The starting design is a nanobody modelled against a CheW-like domain-containing protein from Alicyclobacillus ferrooxydans. All structures and binding changes described here are computed predictions, not laboratory observations.

Target: MGKEQNGVTTAEQHIGVQVNNEHYAIPILDVHEIIRMLDITYVPDTRTSVLGVINLRGKTIPVMSLSERLGFSAEEYTPHTRIVVVACDEGEIGVIVDSVNEVLSFNDIQPSPENGKVEYLLGIGVKGNVLMSILDLKQLVSC

Starting nanobody: QVQLQESGGGLVQPGGSLRLSCAASGTDLGDNIIGWYRQAPGKERELVASIYRRGFTLYAESVEGRFTISRDNVKNTLYLQMNSLKPEDTAMYYCRDMDDDSWGQGTQVTVSS

Folding the sequences together gives this model.
């Protein structure tokens, strides 16, 4: 059937996102909501790259910069900036990305190159001549 | 109990249009992530379009620009407008409530000259 890396197969579909001019993929069933940027209330948090909280339909949800989490500088927000909401056992967390693109069906999934202690990569999706890292957002946000 | 019922499929010539409907009961479509999937013979089901709770829509690259997903919360009905249909769009089309993993029975779309 489909090729598999770390439980991700070519039969599974992904959402393409862009961060710092790089393309990444997220398993589509990990995403609970996609919204425009909301005003962030900055609060102290010990989690890496958490900026503060947003109010989503009366719920206070922490929000993280994916750009900063991946080691890039903070970028200016644009009308394309989105918050991707994932569910954790203890609630929801939002992840800021530069844009959310199309649903992707990969032709192949390859192992990522050995690159140290990066545990949030599920594999490399191949679509035509384009390679995309497949991210485990739940691992990235430490849930 | 969530029930989803698709309709609107049929036989159409290439370049034609169809509008699929998915009537829902036992859930409020406005509170859930709902999508259209399709399954061609011998292939896995694939998501072609989804709509999130606050109206954000996603499309597979193969249908972007040709298909439009929409929702009528008063009628509790999901729609898929399919334009510029191609033979490769031939499939059984399913409505799915992605929050509780409920599926409809499907409606057949056949694009053939």
């Amino acid at each position: 059937m489909g090729k598999e890396q770390n439980g991700v197969t070519t039969a599974e579909q992904h959402i393409g996102v862009q961060v710092n001019n790089e393309h990444y993929a997220i398993p589509i069933l990990d995403v609970h909501e996609i919204i425009r940027m909301l005003d962030i209330t900055y609060v102290p948090d010990t989690r890496t790259s958490v900026l503060g909280v947003i109010n989503l339909r009366g719920k206070t949800i922490p929000v993280m910069s994916l750009s900063e989490r991946l080691g890039f500088s903070a970028e200016e927000y644009t009308p394309h900036t989105r918050i991707v909401v994932v569910a954790c056992d203890e609630g929801e967390i939002g992840v800021i990305v530069d844009s959310v693109n199309e649903v992707l069906s990969f032709n192949d999934i390859q192992p990522s190159p050995e690159n140290g202690k990066v545990e949030y990569l599920l594999g490399i999706g191949v679509k035509g001549n384009v390679l995309m890292s497949i991210l485990d957002l739940k691992q990235l946000v430490s849930c | 109990q969530v029930q989803l019922q698709e309709s609107g499929g049929g036989l159409v010539q290439p370049g034609g249009s169809l509008r699929l409907s998915c009537a829902a009961s036992g859930t409020d479509l406005g509170d859930n992530i709902i999508g259209w999937y399709r399954q061609a013979p011998g292939k896995e089901r694939e998501l072609v379009a989804s709509i999130y709770r606050r109206g954000f829509t996603l499309y597979a690259e193969s249908v972007e620009g040709r298909f439009t997903i929409s929702r009528d919360n008063v009628k509790n009905t999901l729609y898929l407008q399919m334009n510029s249909l191609k033979p490769e769009d031939t499939a059984m089309y399913y409505c799915r409530d992605m929050d509780d993993d409920s599926w409809g029975q499907g409606t057949q779309v056949t694009v053939s000259s």

Numbering runs sequentially along each chain, without an antibody scheme. The nanobody rests mainly on the target's strands through CDR2. Its Y52 and R53 lie along target V31 to I34, its F56 and L58 cover largely hydrophobic surface, and its Y59 makes a backbone hydrogen bond with target V103. Framework residue L47 also joins the interface. Each variant edits the parent, meaning the best nanobody so far.

## Variant 1: L58E

Binder L58 rests against target I15 and V103. What happens when it becomes glutamate?

Predicted binding is greatly reduced, and no reliable pose emerges. Burying a negative charge against hydrophobic side chains is probably too costly, and leucine stays.

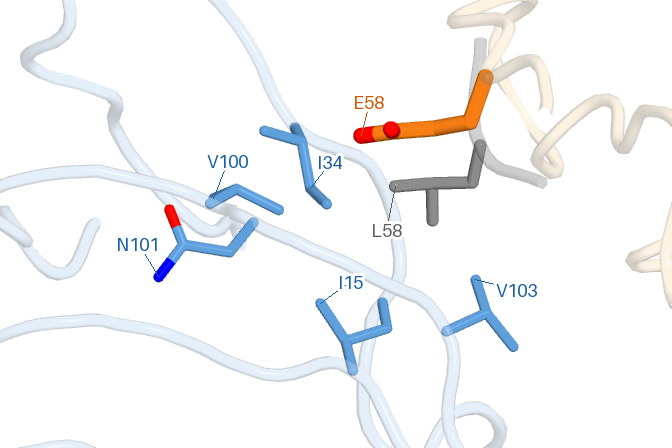
L58E near target I15, V100 and V103, with the old side chain gray, the new one orange and target residues blue. Only one of the repeated predictions is pictured each time, with dashes for its possible hydrogen bonds; the text follows the consensus of the predictions, so the two can differ.

## Variant 2: T57G

Binder T57, in CDR2, has no consistent contact with the target. Does changing it to glycine matter?

The edit is expected to enhance affinity and is carried forward. G57 makes no steady contact either, but the nanobody shifts. Its Y37 and L47 now lean on target Q13, and its Y52 hydrogen-bonds to the backbone of target I28. Binder I33 leaves target H32, binder L47 loses its backbone hydrogen bond to target Q13, and binder R53 loses its salt bridge to target E33. Glycine's flexibility may let the loop settle more comfortably.

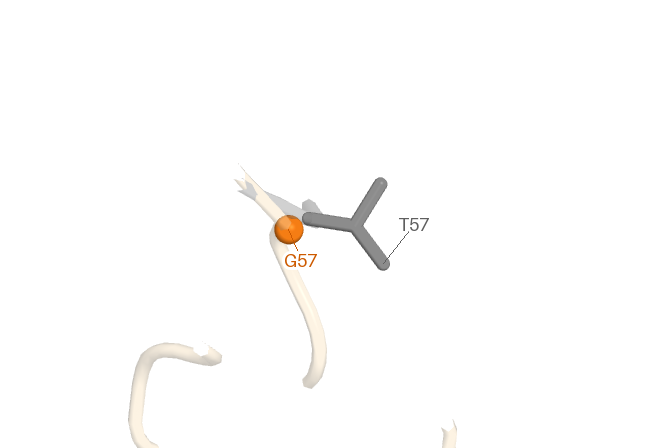
T57G, with no target residue near enough to draw.

## Variant 3: F56W

Binder F56 lies against target I34, R82 and V100. How does tryptophan fare here?

This variant scores far below the parent and is set aside. It has no dependable pose, which suggests that the double ring is too bulky for the site.

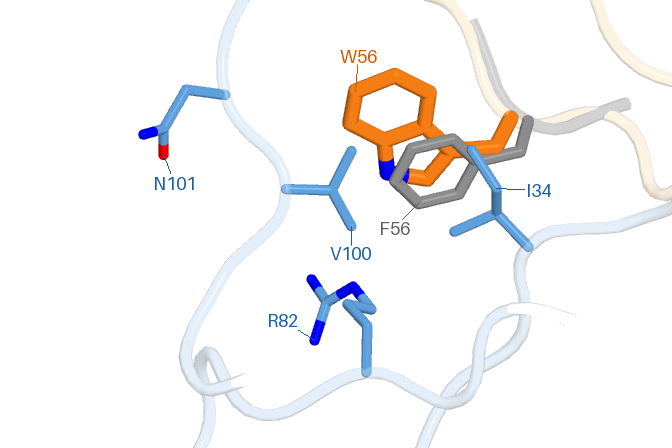
F56W laid onto the parent's pose, beside target I34, R82, V100 and N101.

## Variant 4: F56Y

What if the same phenylalanine, beside target I34, R82 and V100, becomes tyrosine?

Predicted binding is improved, making this the new parent. Y56 touches target I34 and R82, though no longer V100, and adds a hydrogen bond to R82. Binder R54 loses contact with target E33. The likely benefit is a ring of similar size whose hydroxyl gives the arginine a polar partner.

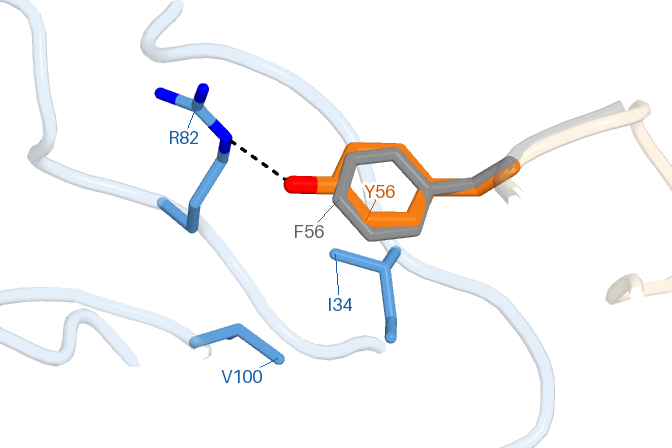
F56Y with target I34, R82 and V100.

## Variant 5: I34G

The binder's own I34, in CDR1, makes no steady target contact. What follows from replacing it with glycine?

The variant is expected to be a stronger binder and becomes the parent. G34 gains no target partner, and binder I33 loses its contact with target L29. The contacts do not explain this result.

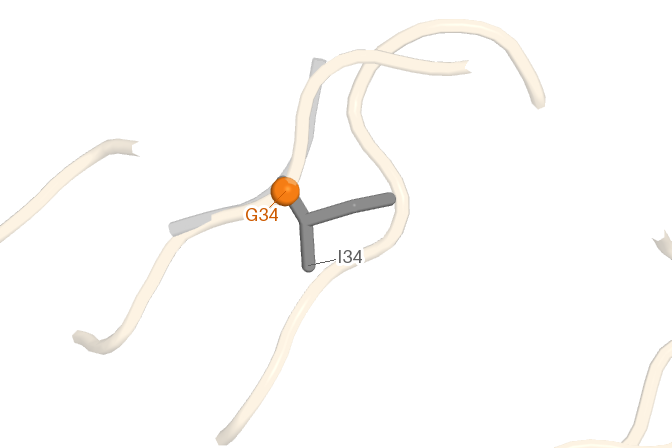
Binder edit I34G, with no target residue close enough to show.

## Variant 6: Y52L

Binder Y52 lies along target V31, H32, E33 and I34 and hydrogen-bonds to the backbone of target I28. How does leucine compare?

Predicted binding is reduced, so tyrosine stays. L52 touches target I15, I28 and I34, but its side chain cannot hydrogen-bond. Binder L47 and R53 also lose their hydrogen bonds to target S105 and H32, respectively. The new hydrophobic contacts apparently do not repay these losses.

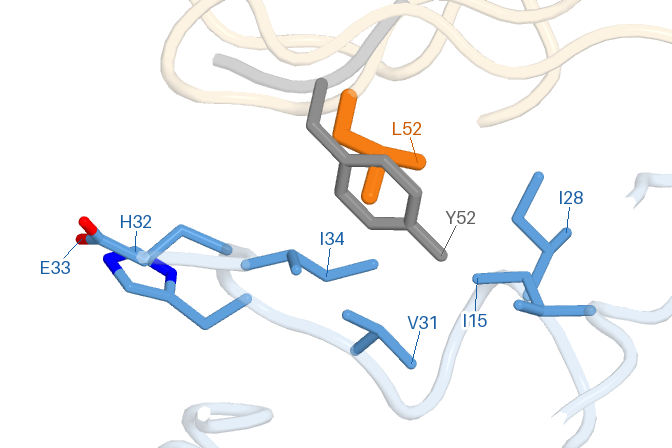
Y52L among target I15, I28 and V31 to I34.

## Variant 7: Y56M

Binder Y56 touches target I34 and R82, hydrogen-bonding to the latter. What does methionine do in its place?

It is expected to reduce affinity and is not kept. M56 only grazes target R82 and V100, and binder I33 loses contact with target I28. A flexible chain probably replaces neither the ring's flat surface nor its hydroxyl.

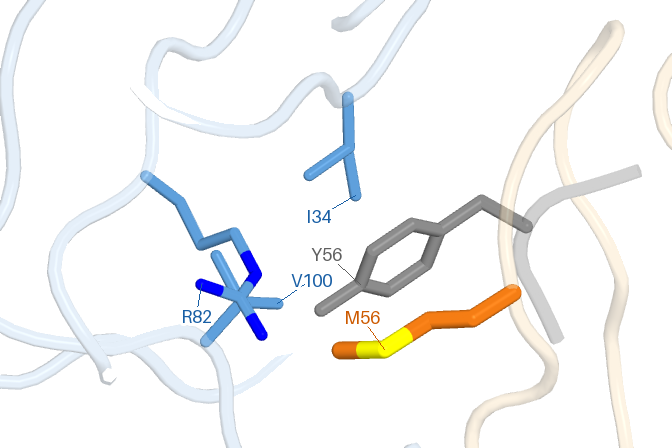
Y56M beside target I34, R82 and V100.

## Variant 8: Y56W

In the current parent, what comes of swapping Y56, the partner of target I34 and R82, for tryptophan?

The variant is expected to be a much weaker binder, and Y56 remains. Again no convincing pose forms. Seeing this in two backgrounds strengthens the inference that the site limits ring size.

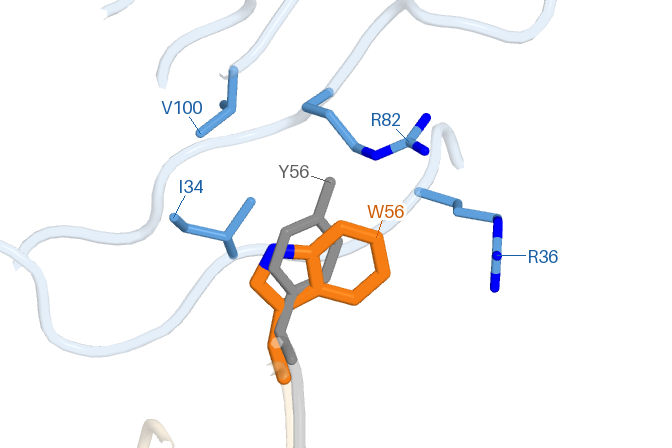
Y56W laid onto the parent's pose, near target I34, R36, R82 and V100.

## Variant 9: I33Y

Binder I33, in CDR1, touches I28 in a target helix. What is the effect of tyrosine here?

Predicted binding is sharply reduced, and the edit is dropped. The nanobody cannot be placed with confidence, perhaps because the larger ring crowds the helix.

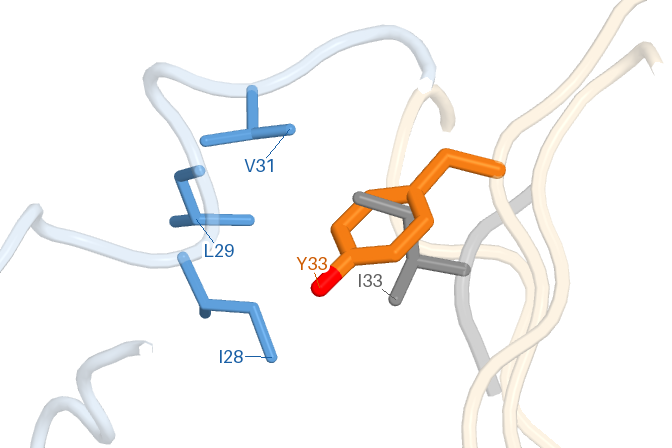
I33Y next to target I28, L29 and V31.

## Variant 10: R53H

Binder R53 rests on target H32 and hydrogen-bonds to its backbone. How does histidine perform in that role?

It scores far below the parent, which keeps arginine. H53 still touches target H32, but the hydrogen bond is gone, as is the one between binder L47 and target S105. Histidine may lack the reach to bond with that backbone.

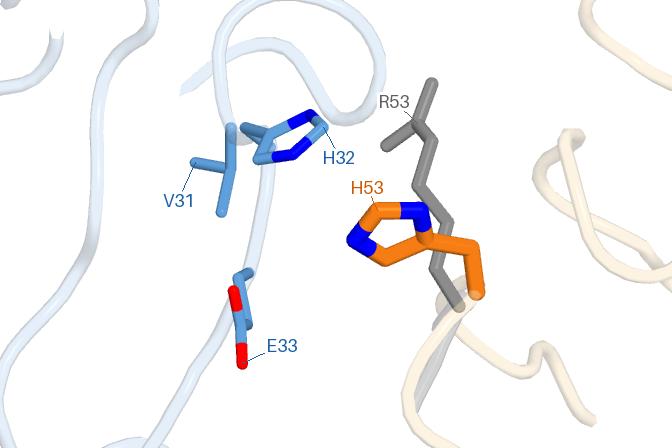
R53H with target V31, H32 and E33.

## Variant 11: Y59D

Binder Y59 pairs with target V103 through a hydrogen bond. What happens with aspartate?

Predicted binding is essentially unchanged, and the parent is retained. D59 keeps the bond, while binder I33 and Y52 pick up target L29 and I15, respectively. Because the bond joins two backbones, the side chain probably matters little to it.

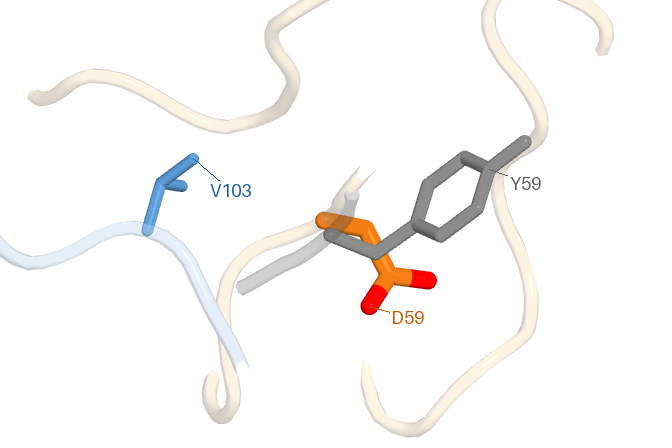
Y59D beside target V103.

## Variant 12: D101V

Binder D101, in CDR3, has no lasting target contact. Does valine make a difference?

The edit is expected to reduce affinity greatly and is discarded. No reliable pose remains, though D101 had no steady contact to lose. One possibility is that aspartate supports the loop's shape.

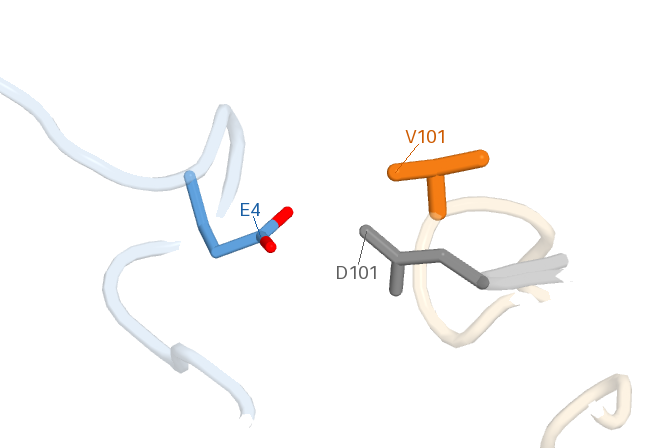
D101V laid onto the parent's pose, with target E4.

## Variant 13: D101E

What if binder D101, still without a steady target partner, becomes glutamate?

This variant scores about level with the parent, so aspartate stays. Binder E101 also makes no consistent contact. Taken with valine, this suggests that charge or polarity matters here more than exact length.

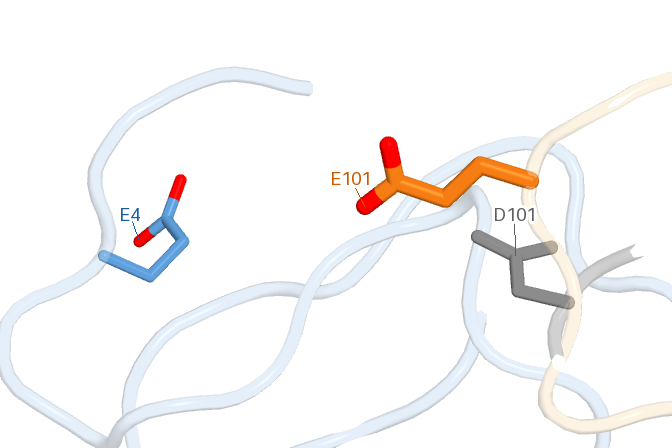
D101E with target E4.

## Variant 14: R53S

Binder R53 contacts target H32 and bonds to its backbone. What does serine change?

Predicted binding is greatly reduced, and arginine is kept. S53 merely brushes target H32, and the nanobody shifts. As with histidine, a shorter side chain seems unable to anchor this spot.

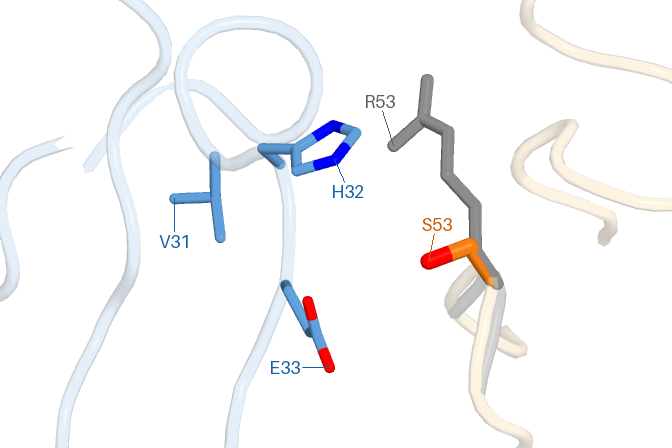
R53S near target V31, H32 and E33.

## Variant 15: L58F

Binder L58 now sits against target I15 and V100. How does phenylalanine fare?

The variant scores far below the parent and is not adopted. It yields no trustworthy pose. Since both glutamate and phenylalanine fare poorly, the site probably selects for shape as well as hydrophobicity.

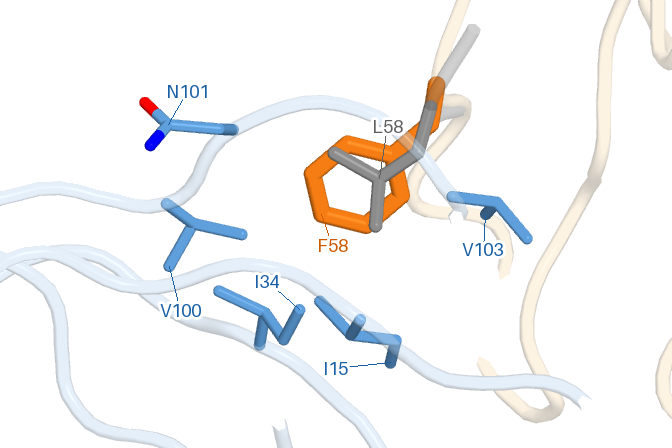
L58F among target I15, I34, V100, N101 and V103.

## What the predictions favor

The best design carries T57G, F56Y and I34G, and is expected to be a much stronger binder than the start.

Final nanobody: QVQLQESGGGLVQPGGSLRLSCAASGTDLGDNIGGWYRQAPGKERELVASIYRRGYGLYAESVEGRFTISRDNVKNTLYLQMNSLKPEDTAMYYCRDMDDDSWGQGTQVTVSS

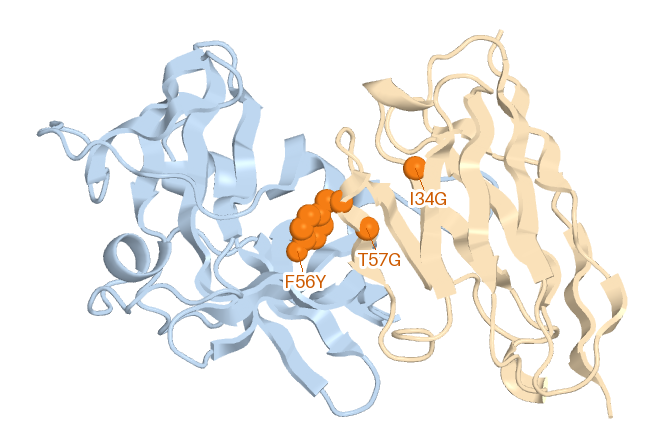
The final complex, with the target pale blue, the binder pale orange and side chains that differ from the start as orange spheres.

The predictions favor an interface carried by CDR2. Binder position 52 suits tyrosine, which covers target V31 to I34 and bonds to the target backbone. Position 53 suits arginine, a long donor that reaches the backbone of target H32. Position 56 prefers a single ring with a hydroxyl for target R82, and position 58 prefers leucine against target I15 and V100. Binder L47 and Y59 add backbone hydrogen bonds to target S105 and V103.

Away from direct contact, the predictions favor glycine at binder positions 34 and 57 and an acidic residue at 101. They disfavor shorter side chains at 52 and 53, tryptophan or methionine at 56, glutamate or phenylalanine at 58, tyrosine at 33 and valine at 101.